A leucine on a short helical turn, next to a run of strands, marked the site examined here on a bacterial AtuA-related protein. The starting point was a helical minibinder of 85 residues.

Target sequence: MPKVMLKDVCHARSGDKGDTVNLGLLCYDPADYDWVKQHVTAEAVLKHFAPLAKGPARRFELPNLSAFNFLIEHALDGGVTKALMIDGHGKGYSACLLEMMIDCDVAPKGLASRGHPGQPTGEAA

Starting binder sequence: MSKLEKKIKKIEKKAKELKKLMKKKGGEGLEKYQIILNLVERIKKAYKDKEKIIEKYGEEAFENILNAAIGYFDELKDAIEDLKN

Predicted complex (target, then binder):
């Protein structure tokens, strides 16, 4: 089963307003939009940030740009998050998101065409 | 003119400048430039549809997605500009 790190498939950018975090996620290759849609759900994203982000999380889809936005509420409410996870620029959340490891049956098509060395199809978990 | 519209016009202008720069470098960076052309067109299309997208998802989500795409443009731009003469 292939394991794919999200940073190899997507560009991400974060911003915050109060204790709510917005995470923009854009596929490098439009061919990978459906793969990301299948695997990177709002539930998966919230779980990835648990227990530091309390949620809820919502996902917004913009297929014409092969992109998503995630809105995570109560992401900064813990106090500890400000000190440990966020460097004051919001980039900490997007970098953390991109470290998500995804177990999948089929690797994203765009990753294979880019010749990425770490993602052979069929590799056991 | 909104902040986002100004950013889009800036990346359009920059993409034209990058075309000239790439030609001077003998075509190195062509693949990244093709990605830039496609990306700018997709950003423009999304912005033309902004009212429908904002109605469906809200203004904040729309702006965040577009700003993420503009951030990717900046990465590609920097990569082309870092190619030596």
């Amino acid at each position: 089963m292939p394991k794919v790190m999200l940073k190899d498939v997507c560009h991400a950018r974060s911003g915050d307003k109060g204790d709510t975090v917005n995470l923009g996620l854009l596929c490098y290759d439009p061919a990978d939009y459906d793969w990301v849609k299948q695997h990177v759900t709002a539930e998966a994203v919230l779980k990835h940030f648990a227990p530091l982000a309390k949620g809820p999380a919502r996902r917004f889809e913009l297929p014409n740009l092969s992109a998503f936005n995630f809105l995570i509420e109560h992401a900064l409410d813990g106090g500890v998050t400000k000190a440990l996870m966020i460097d004051g620029h919001g980039k900490g959340y997007s970098a953390c998101l991109l470290e998500m490891m995804i177990d999948c049956d089929v690797a994203p098509k765009g990753l294979a065409s880019r010749g990425h060395p770490g993602q052979p199809t069929g590799e056991a978990a | 003119m909104s902040k986002l519209e100004k950013k889009i016009k800036k990346i359009e202008k920059k993409a034209k400048e990058l075309k000239k720069l790439m030609k001077k470098k003998g075509g190195e960076g062509l693949e990244k430039y093709q990605i830039i052309l496609n990306l700018v067109e997709r950003i423009k299309k999304a912005y033309k549809d902004k009212e429908k997208i904002i109605e469906k998802y809200g203004e904040e989500a729309f702006e965040n997605i577009l700003n993420a795409a503009i951030g990717y443009f900046d990465e590609l731009k920097d990569a082309i500009e870092d190619l030596k003469n």

Every structure and every effect on binding described here was predicted by computation, and none was measured.

That leucine was target L65. In the starting model, binder L66 and A69 lay against it, and binder R42 hydrogen-bonded to its backbone. The binder's second and third helices also covered the neighboring strands, from target F60, L62 and N69 across to H11 and L26. Each trial made one or more replacements in the parent, meaning the best design up to that point, and was compared with it.

## Trial 1: position 69

The binder with A to L at position 69 was predicted to underperform the parent. The alanine, on the third helix, had rested against target L65. The leucine met target L26 instead, and the whole binder shifted. Binder F62 and I65 picked up contact with target L65, while binder L66 lost it and binder I53 left target L62. The larger side chain probably did not fit the space the alanine had occupied, so A69 was kept.

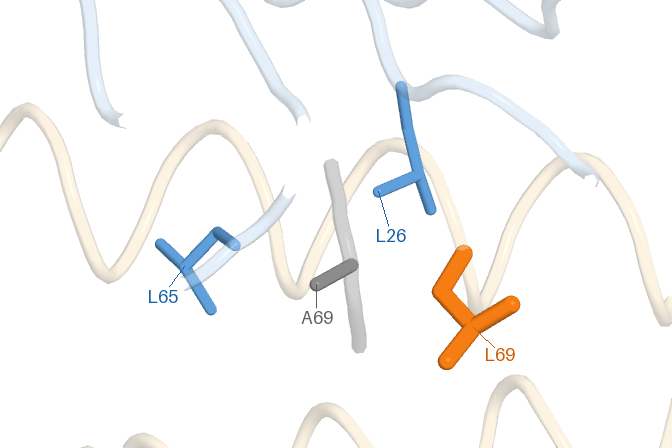
A to L at position 69 beside target L26 and L65, with the old side chain in gray, the new one in orange and target residues in blue. In every panel, a dashed line is a polar contact in that particular model; some don't hold up in repeat predictions, and the text doesn't count them.

## Trial 2: position 65

Once I to Y at position 65 was made, the predicted interaction with the target was undermined. The isoleucine had reached from the third helix to target L62, F68 and N69, whereas the tyrosine lay against target L26, L65 and A67 in a displaced pose. Binder R42 gained hydrogen bonds to the backbone of target C27 and Y28, but binder Y57 and A61 both came away from target F60. The ring seemed too bulky for this central position, and the parent stood.

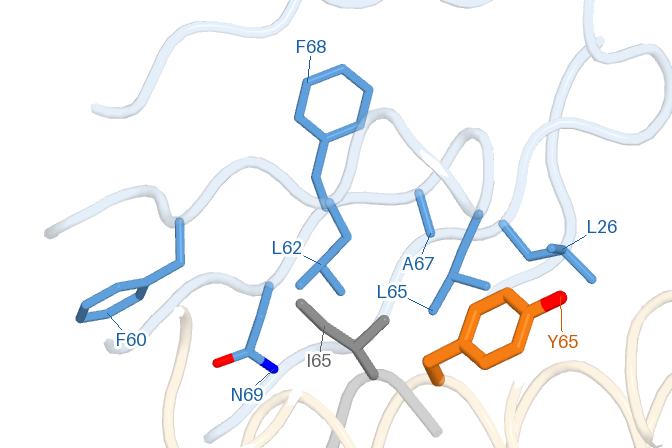
I to Y at position 65, with target residues including L26, L62, L65, A67, F68 and N69.

## Trial 3: position 61

With A to K at position 61, the binder was expected to bind the target less readily. The alanine, early in the third helix, had sat against target F60 and N69. The variant could not be placed reliably on the target, so its contacts were unknown. One plausible cost was burying a charged amino group beside a phenylalanine ring with no acidic partner. The lysine was not retained.

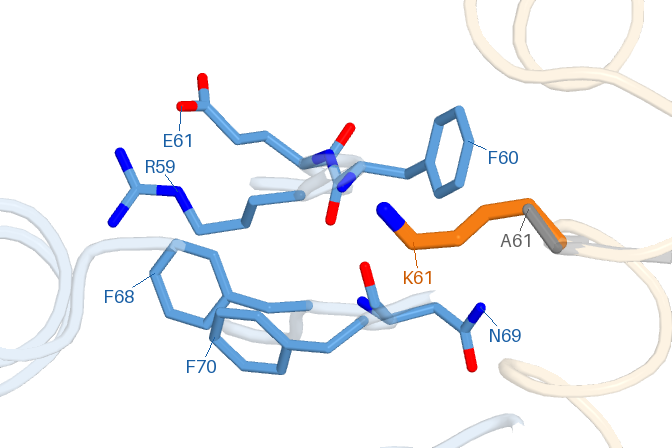
A to K at position 61, with the variant laid onto the parent's pose near target F60, E61, F68 and N69.

## Trial 4: position 75

For E to N at position 75, the computed verdict was a loss. The glutamate, farther along the third helix, had touched target H11 and formed a hydrogen bond with it. With asparagine, no dependable arrangement of the complex emerged. This replacement both shortened the side chain and removed its negative charge, and the trial alone could not separate those effects. E75 stayed.

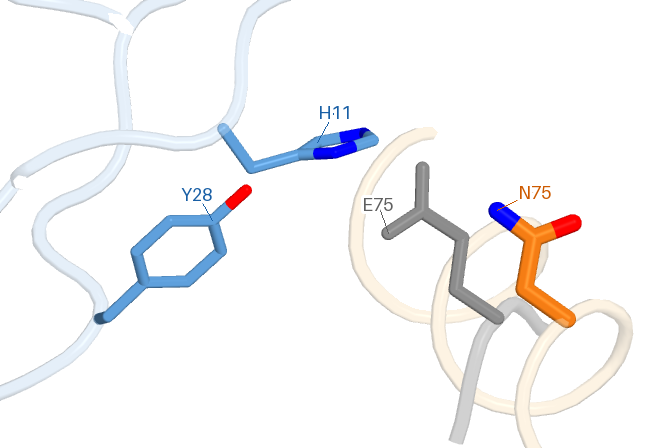
E to N at position 75, with the variant superimposed on the parent's pose beside target H11 and Y28.

## Trial 5: position 57

The modelled effect of Y to H at position 57 was to leave target engagement comparable to the parent's. The tyrosine, on the second helix, had lain against target F60 and E61 and hydrogen-bonded to the E61 backbone. Histidine kept the F60 contact and the hydrogen bond, giving up only the packing against E61, which apparently mattered little. With no clear advantage to the change, the parent was unchanged.

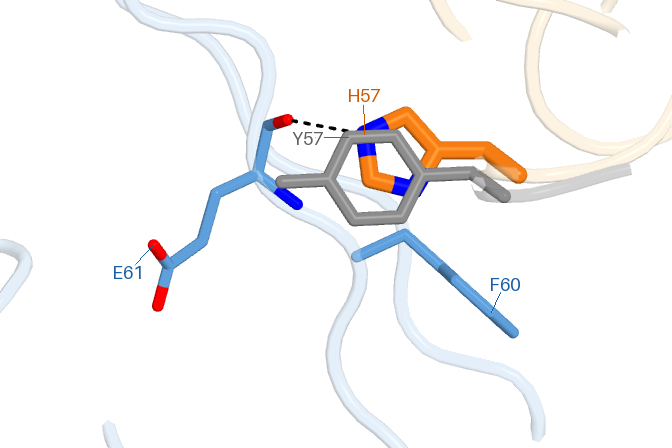
Y to H at position 57, next to target F60 and E61.

## Trial 6: position 65

In the variant with I to V at position 65, the predicted association with the target was stronger than in the parent. Valine kept the isoleucine's contacts with target L62 and N69 and exchanged target F68 for L65. Binder R42 added hydrogen bonds to the backbone of target C27 and Y28, although binder L66 left target L65 and binder E75 lost its hydrogen bond to target H11.

Valine is one carbon smaller than isoleucine and may have let the helix settle more comfortably. The same R42 bonds had appeared with the unfavorable tyrosine, so they did not guarantee a gain by themselves. V65 was carried forward.

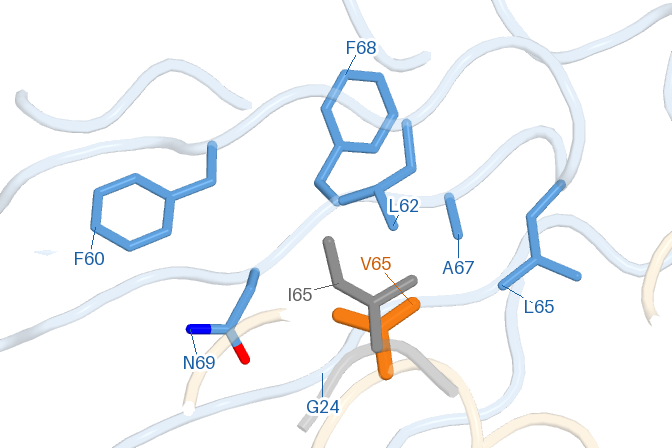
I to V at position 65, among target residues including L62, L65, F68 and N69.

## Trial 7: positions 61 and 72

The binder with A to Y at position 61 and Y to L at position 72 was predicted to fall far short of the parent. Binder A61 had faced target F60 and N69, and binder Y72 had spread across target H11, L26 and Y28. The variant gave no trustworthy model of the complex. A rigid ring might have crowded the first site, or the loss of a ring might have left the second poorly covered. The blame could not be divided, and both replacements were dropped.

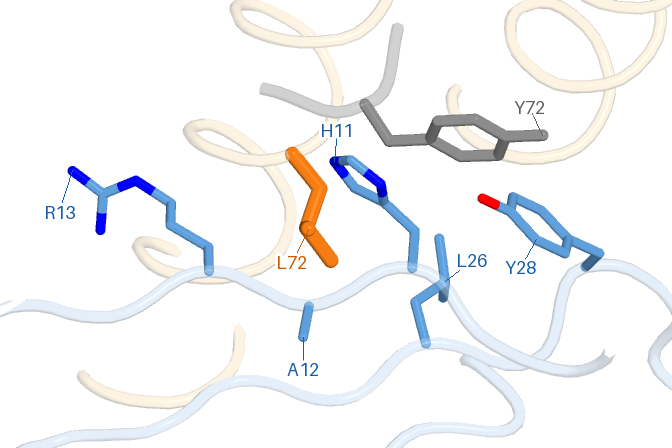
Y to L at position 72, with target H11, R13, L26 and Y28 among the residues drawn.

## Trial 8: position 62

Once F to L at position 62 was introduced, the computed interaction weakened. This third-helix phenylalanine had made no consistent contact with the target, and the leucine only grazed target L62 and L65. Neighbors rearranged: binder Y57 and A61 reached target L62, but Y57 left target F60, binder I53 left target L62, and binder D49 lost a hydrogen bond to target N64. The ring may have been bracing the binder's helices from behind the interface. F62 was kept.

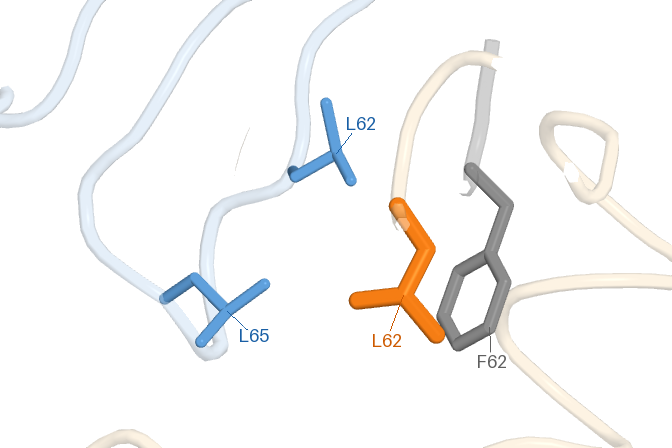
F to L at binder position 62, near target L62 and L65.

## Trial 9: position 42

With R to K at position 42, the binder was expected to bind far less readily. From the second helix, the arginine had hydrogen-bonded to the backbone of target C27, Y28 and L65 while lying against P30 and L65. The lysine variant found no convincing placement. Both residues are positively charged, so the difference probably lay in arginine's longer reach and flat guanidinium group, which can bridge several backbone carbonyls at once. R42 remained.

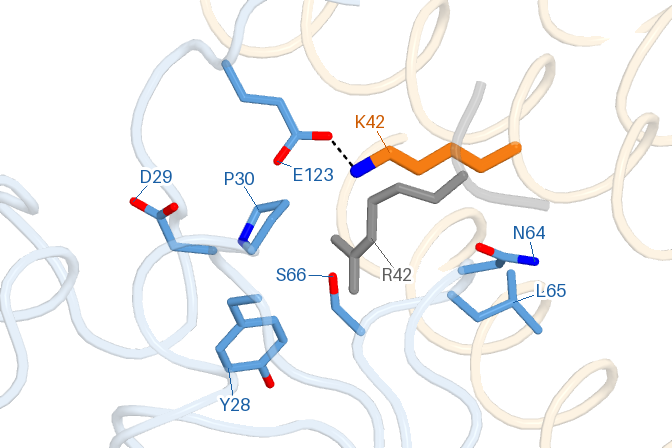
R to K at position 42, with target residues including Y28, P30, L65 and S66.

## Trial 10: positions 43 and 64

For I to S at position 43 together with N to M at position 64, the predicted verdict was a large loss. Binder I43 had just brushed target L65, while binder N64 had rested on target N22 and hydrogen-bonded to target N69. The variant's position on the target was too uncertain to interpret. Serine removed nonpolar bulk near a leucine, and methionine removed an amide suited to the target's asparagines. Either could have been responsible, and neither was adopted.

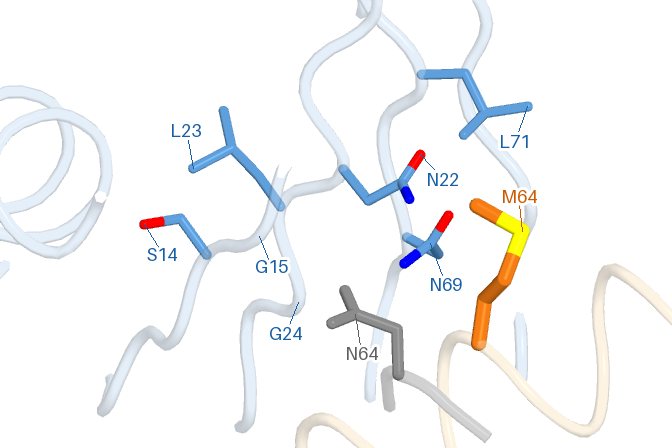
N to M at binder position 64, with target N22, G24, N69 and L71 among the residues shown.

## Trial 11: position 39

The computed effect of L to Y at position 39 was a sharp reduction in target engagement. The leucine, on the second helix, had made only slight contact with target L26, and the tyrosine variant yielded no reliable complex. So light a contact did not explain so large a loss. Possibly the ring had no room between the helices and the target. The leucine was retained.

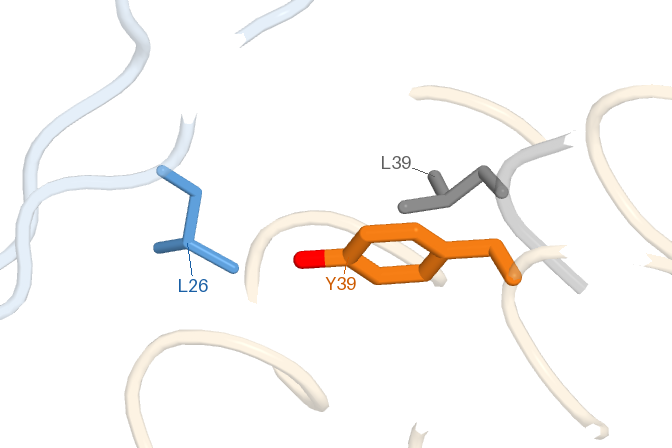
L to Y at position 39, beside target L26.

## Trial 12: position 57

In the variant with Y to V at position 57, modelled binding was stronger than in the parent. Valine gave up the tyrosine's contact with target E61, including the backbone hydrogen bond, and nestled against target F60 and L62. Elsewhere, binder E31 formed a salt bridge with target R114, binder I35 met target Y28 and binder I43 closed on target L65. Lost contacts included binder I53 with target L62 and binder V65 with target N69.

Histidine had preserved the hydrogen bond without any predicted gain. Together, the two trials suggested that a compact nonpolar fit was worth more here than that bond. V57 joined the parent.

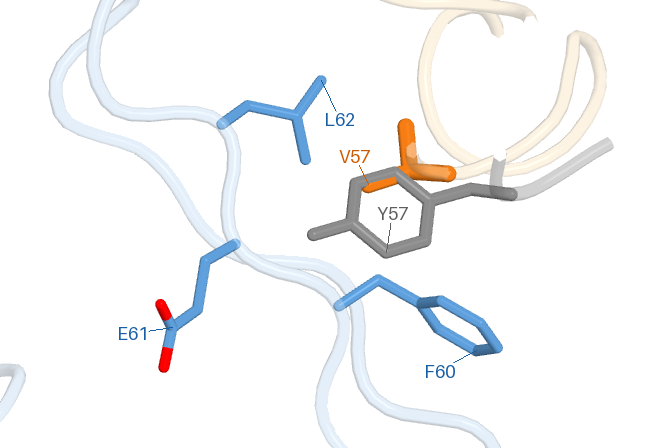
Y to V at position 57, with target F60, E61 and L62.

## Trial 13: positions 31 and 39

The binder with E to L at position 31 and L to P at position 39 was predicted to bind less well than the parent. The glutamate's salt bridge to target R114 disappeared, and the new leucine found no lasting partner. At position 39, packing against target L26 dwindled to glancing contact with L26 and Y28. Proline also lacks the backbone NH that a helix needs, so it may have distorted the second helix. The two effects were not separated, and the pair was discarded.

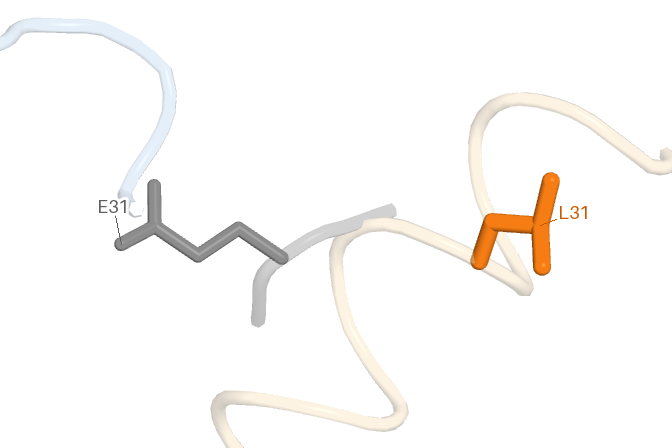
E to L at position 31, with the old binder laid onto the new pose and no target residue close enough to draw.

## Trial 14: position 75

Once E to D at position 75 was made, the predicted interaction was strengthened. The glutamate had still lain against target H11, whereas the shorter aspartate hardly reached it. A backbone hydrogen bond between binder N67 and target R13 was also lost, so the contacts did not account for the gain.

Aspartate is about the size of the asparagine that had fared poorly in an earlier parent. This hinted that negative charge mattered more than length at this position. D75 was carried forward.

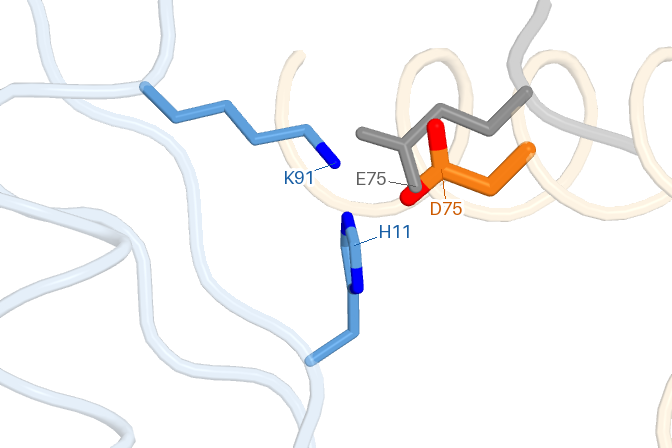
E to D at position 75, near target H11 and K91.

## Trial 15: position 19

With K to L at position 19, the binder was expected to engage the target less readily. This position lay on the first helix, and neither side chain made steady contact with the target. The only change in contacts was that binder N38 slipped off target P30. Any cause was presumably indirect, and the contacts left it unexplained. K19 stayed.

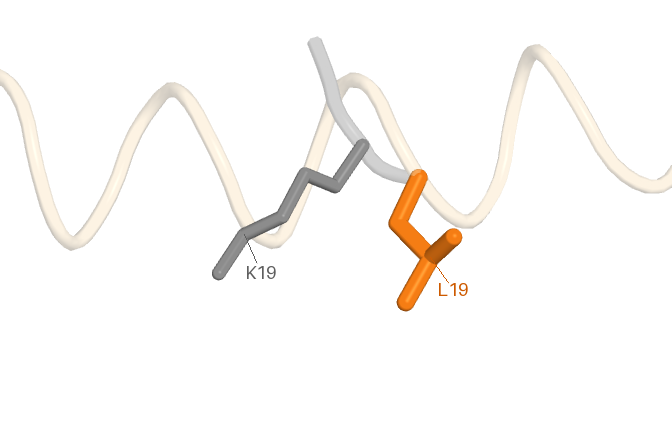
K to L at position 19, with the old binder superimposed on the new pose and no target residue near enough to show.

## Trial 16: position 43

For I to V at position 43, the computed verdict was a loss. Both side chains reached from the second helix to target L65, and the variant even added a contact between binder L76 and target P120. The contacts therefore offered no clear reason, although the shorter valine may have covered L65 less completely. The trimming that had helped at binder position 65 did not transfer here, and I43 was kept.

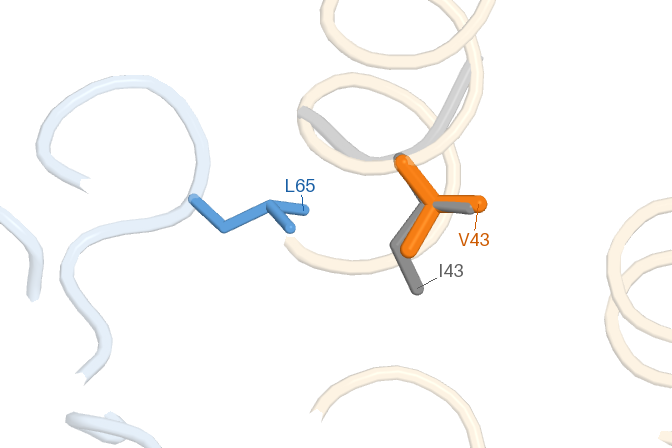
I to V at position 43, against target L65.

## Trial 17: positions 38 and 61

The predicted effect of N to S at position 38 with A to I at position 61 was improved target engagement. Binder N38 had rested on target P30, while the serine only skimmed P30 and Y28. The isoleucine kept the alanine's contacts with target F60 and N69 and extended to L71. Binder A68 gained contact with target L26, while binder N64 lost a hydrogen bond to target N22 and binder V65 left target L65.

An aliphatic side chain plausibly suited the patch between target F60 and L71 better than the lysine or tyrosine tried earlier. However, neither replacement was tested alone, so the credit belonged to the pair. Both were kept.

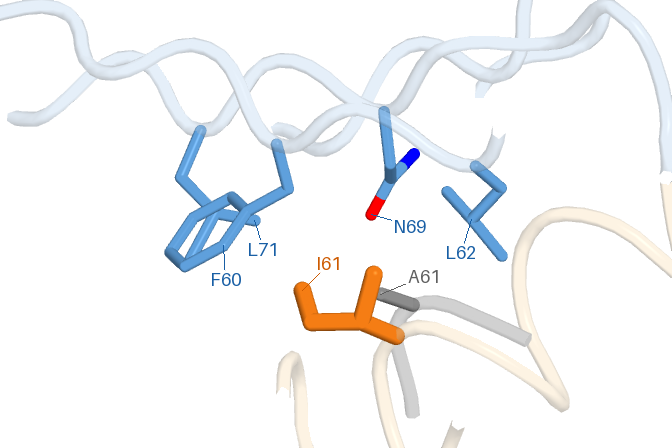
A to I at position 61, with target F60, L62, N69 and L71.

## The resulting design

The best design overall carried N to S at position 38, Y to V at position 57, A to I at position 61, I to V at position 65 and E to D at position 75. It was predicted to bind far better than the starting design, and its interface was modelled with confidence.

Final binder sequence: MSKLEKKIKKIEKKAKELKKLMKKKGGEGLEKYQIILSLVERIKKAYKDKEKIIEKVGEEIFENVLNAAIGYFDDLKDAIEDLKN

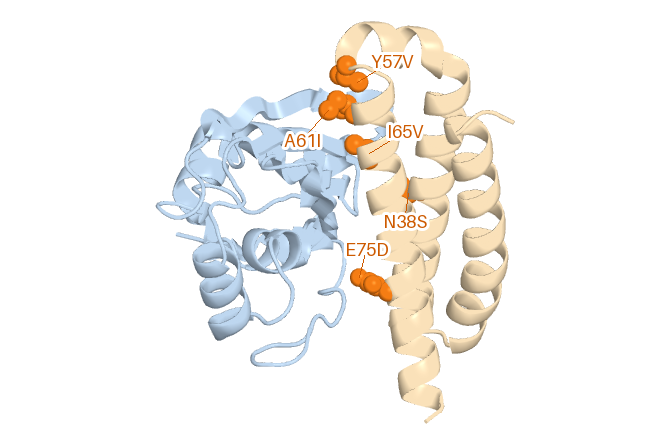
The final complex, with the target in pale blue, the binder in pale orange and the side chains that differ from the start as orange spheres.

## What the target wanted

The predictions favored an arginine at binder position 42, bonded to the backbone of target C27, Y28 and L65, where even lysine was a poor substitute. They also favored nonpolar cover around it: binder I43, A46 and F62 on target L65, binder L39 on target L26, and binder I35 on target Y28.

Along the strands, the preferred side chains were compact and aliphatic. These were valine at binder positions 57 and 65 and, in combination with S38, isoleucine at 61, together covering target F60, L62, A67, N69 and L71. Binder N64 supplied an amide for target N69, and binder Y72 lay over target H11 and Y28, though neither was varied alone. Position 75 did best with a short acidic residue.

The predictions argued against tyrosine at binder positions 39 and 65, leucine in place of the small A69, lysine at 61, a neutral amide at 75, and smaller side chains at 43 or 62. Close fit generally appeared to count for more than added bulk.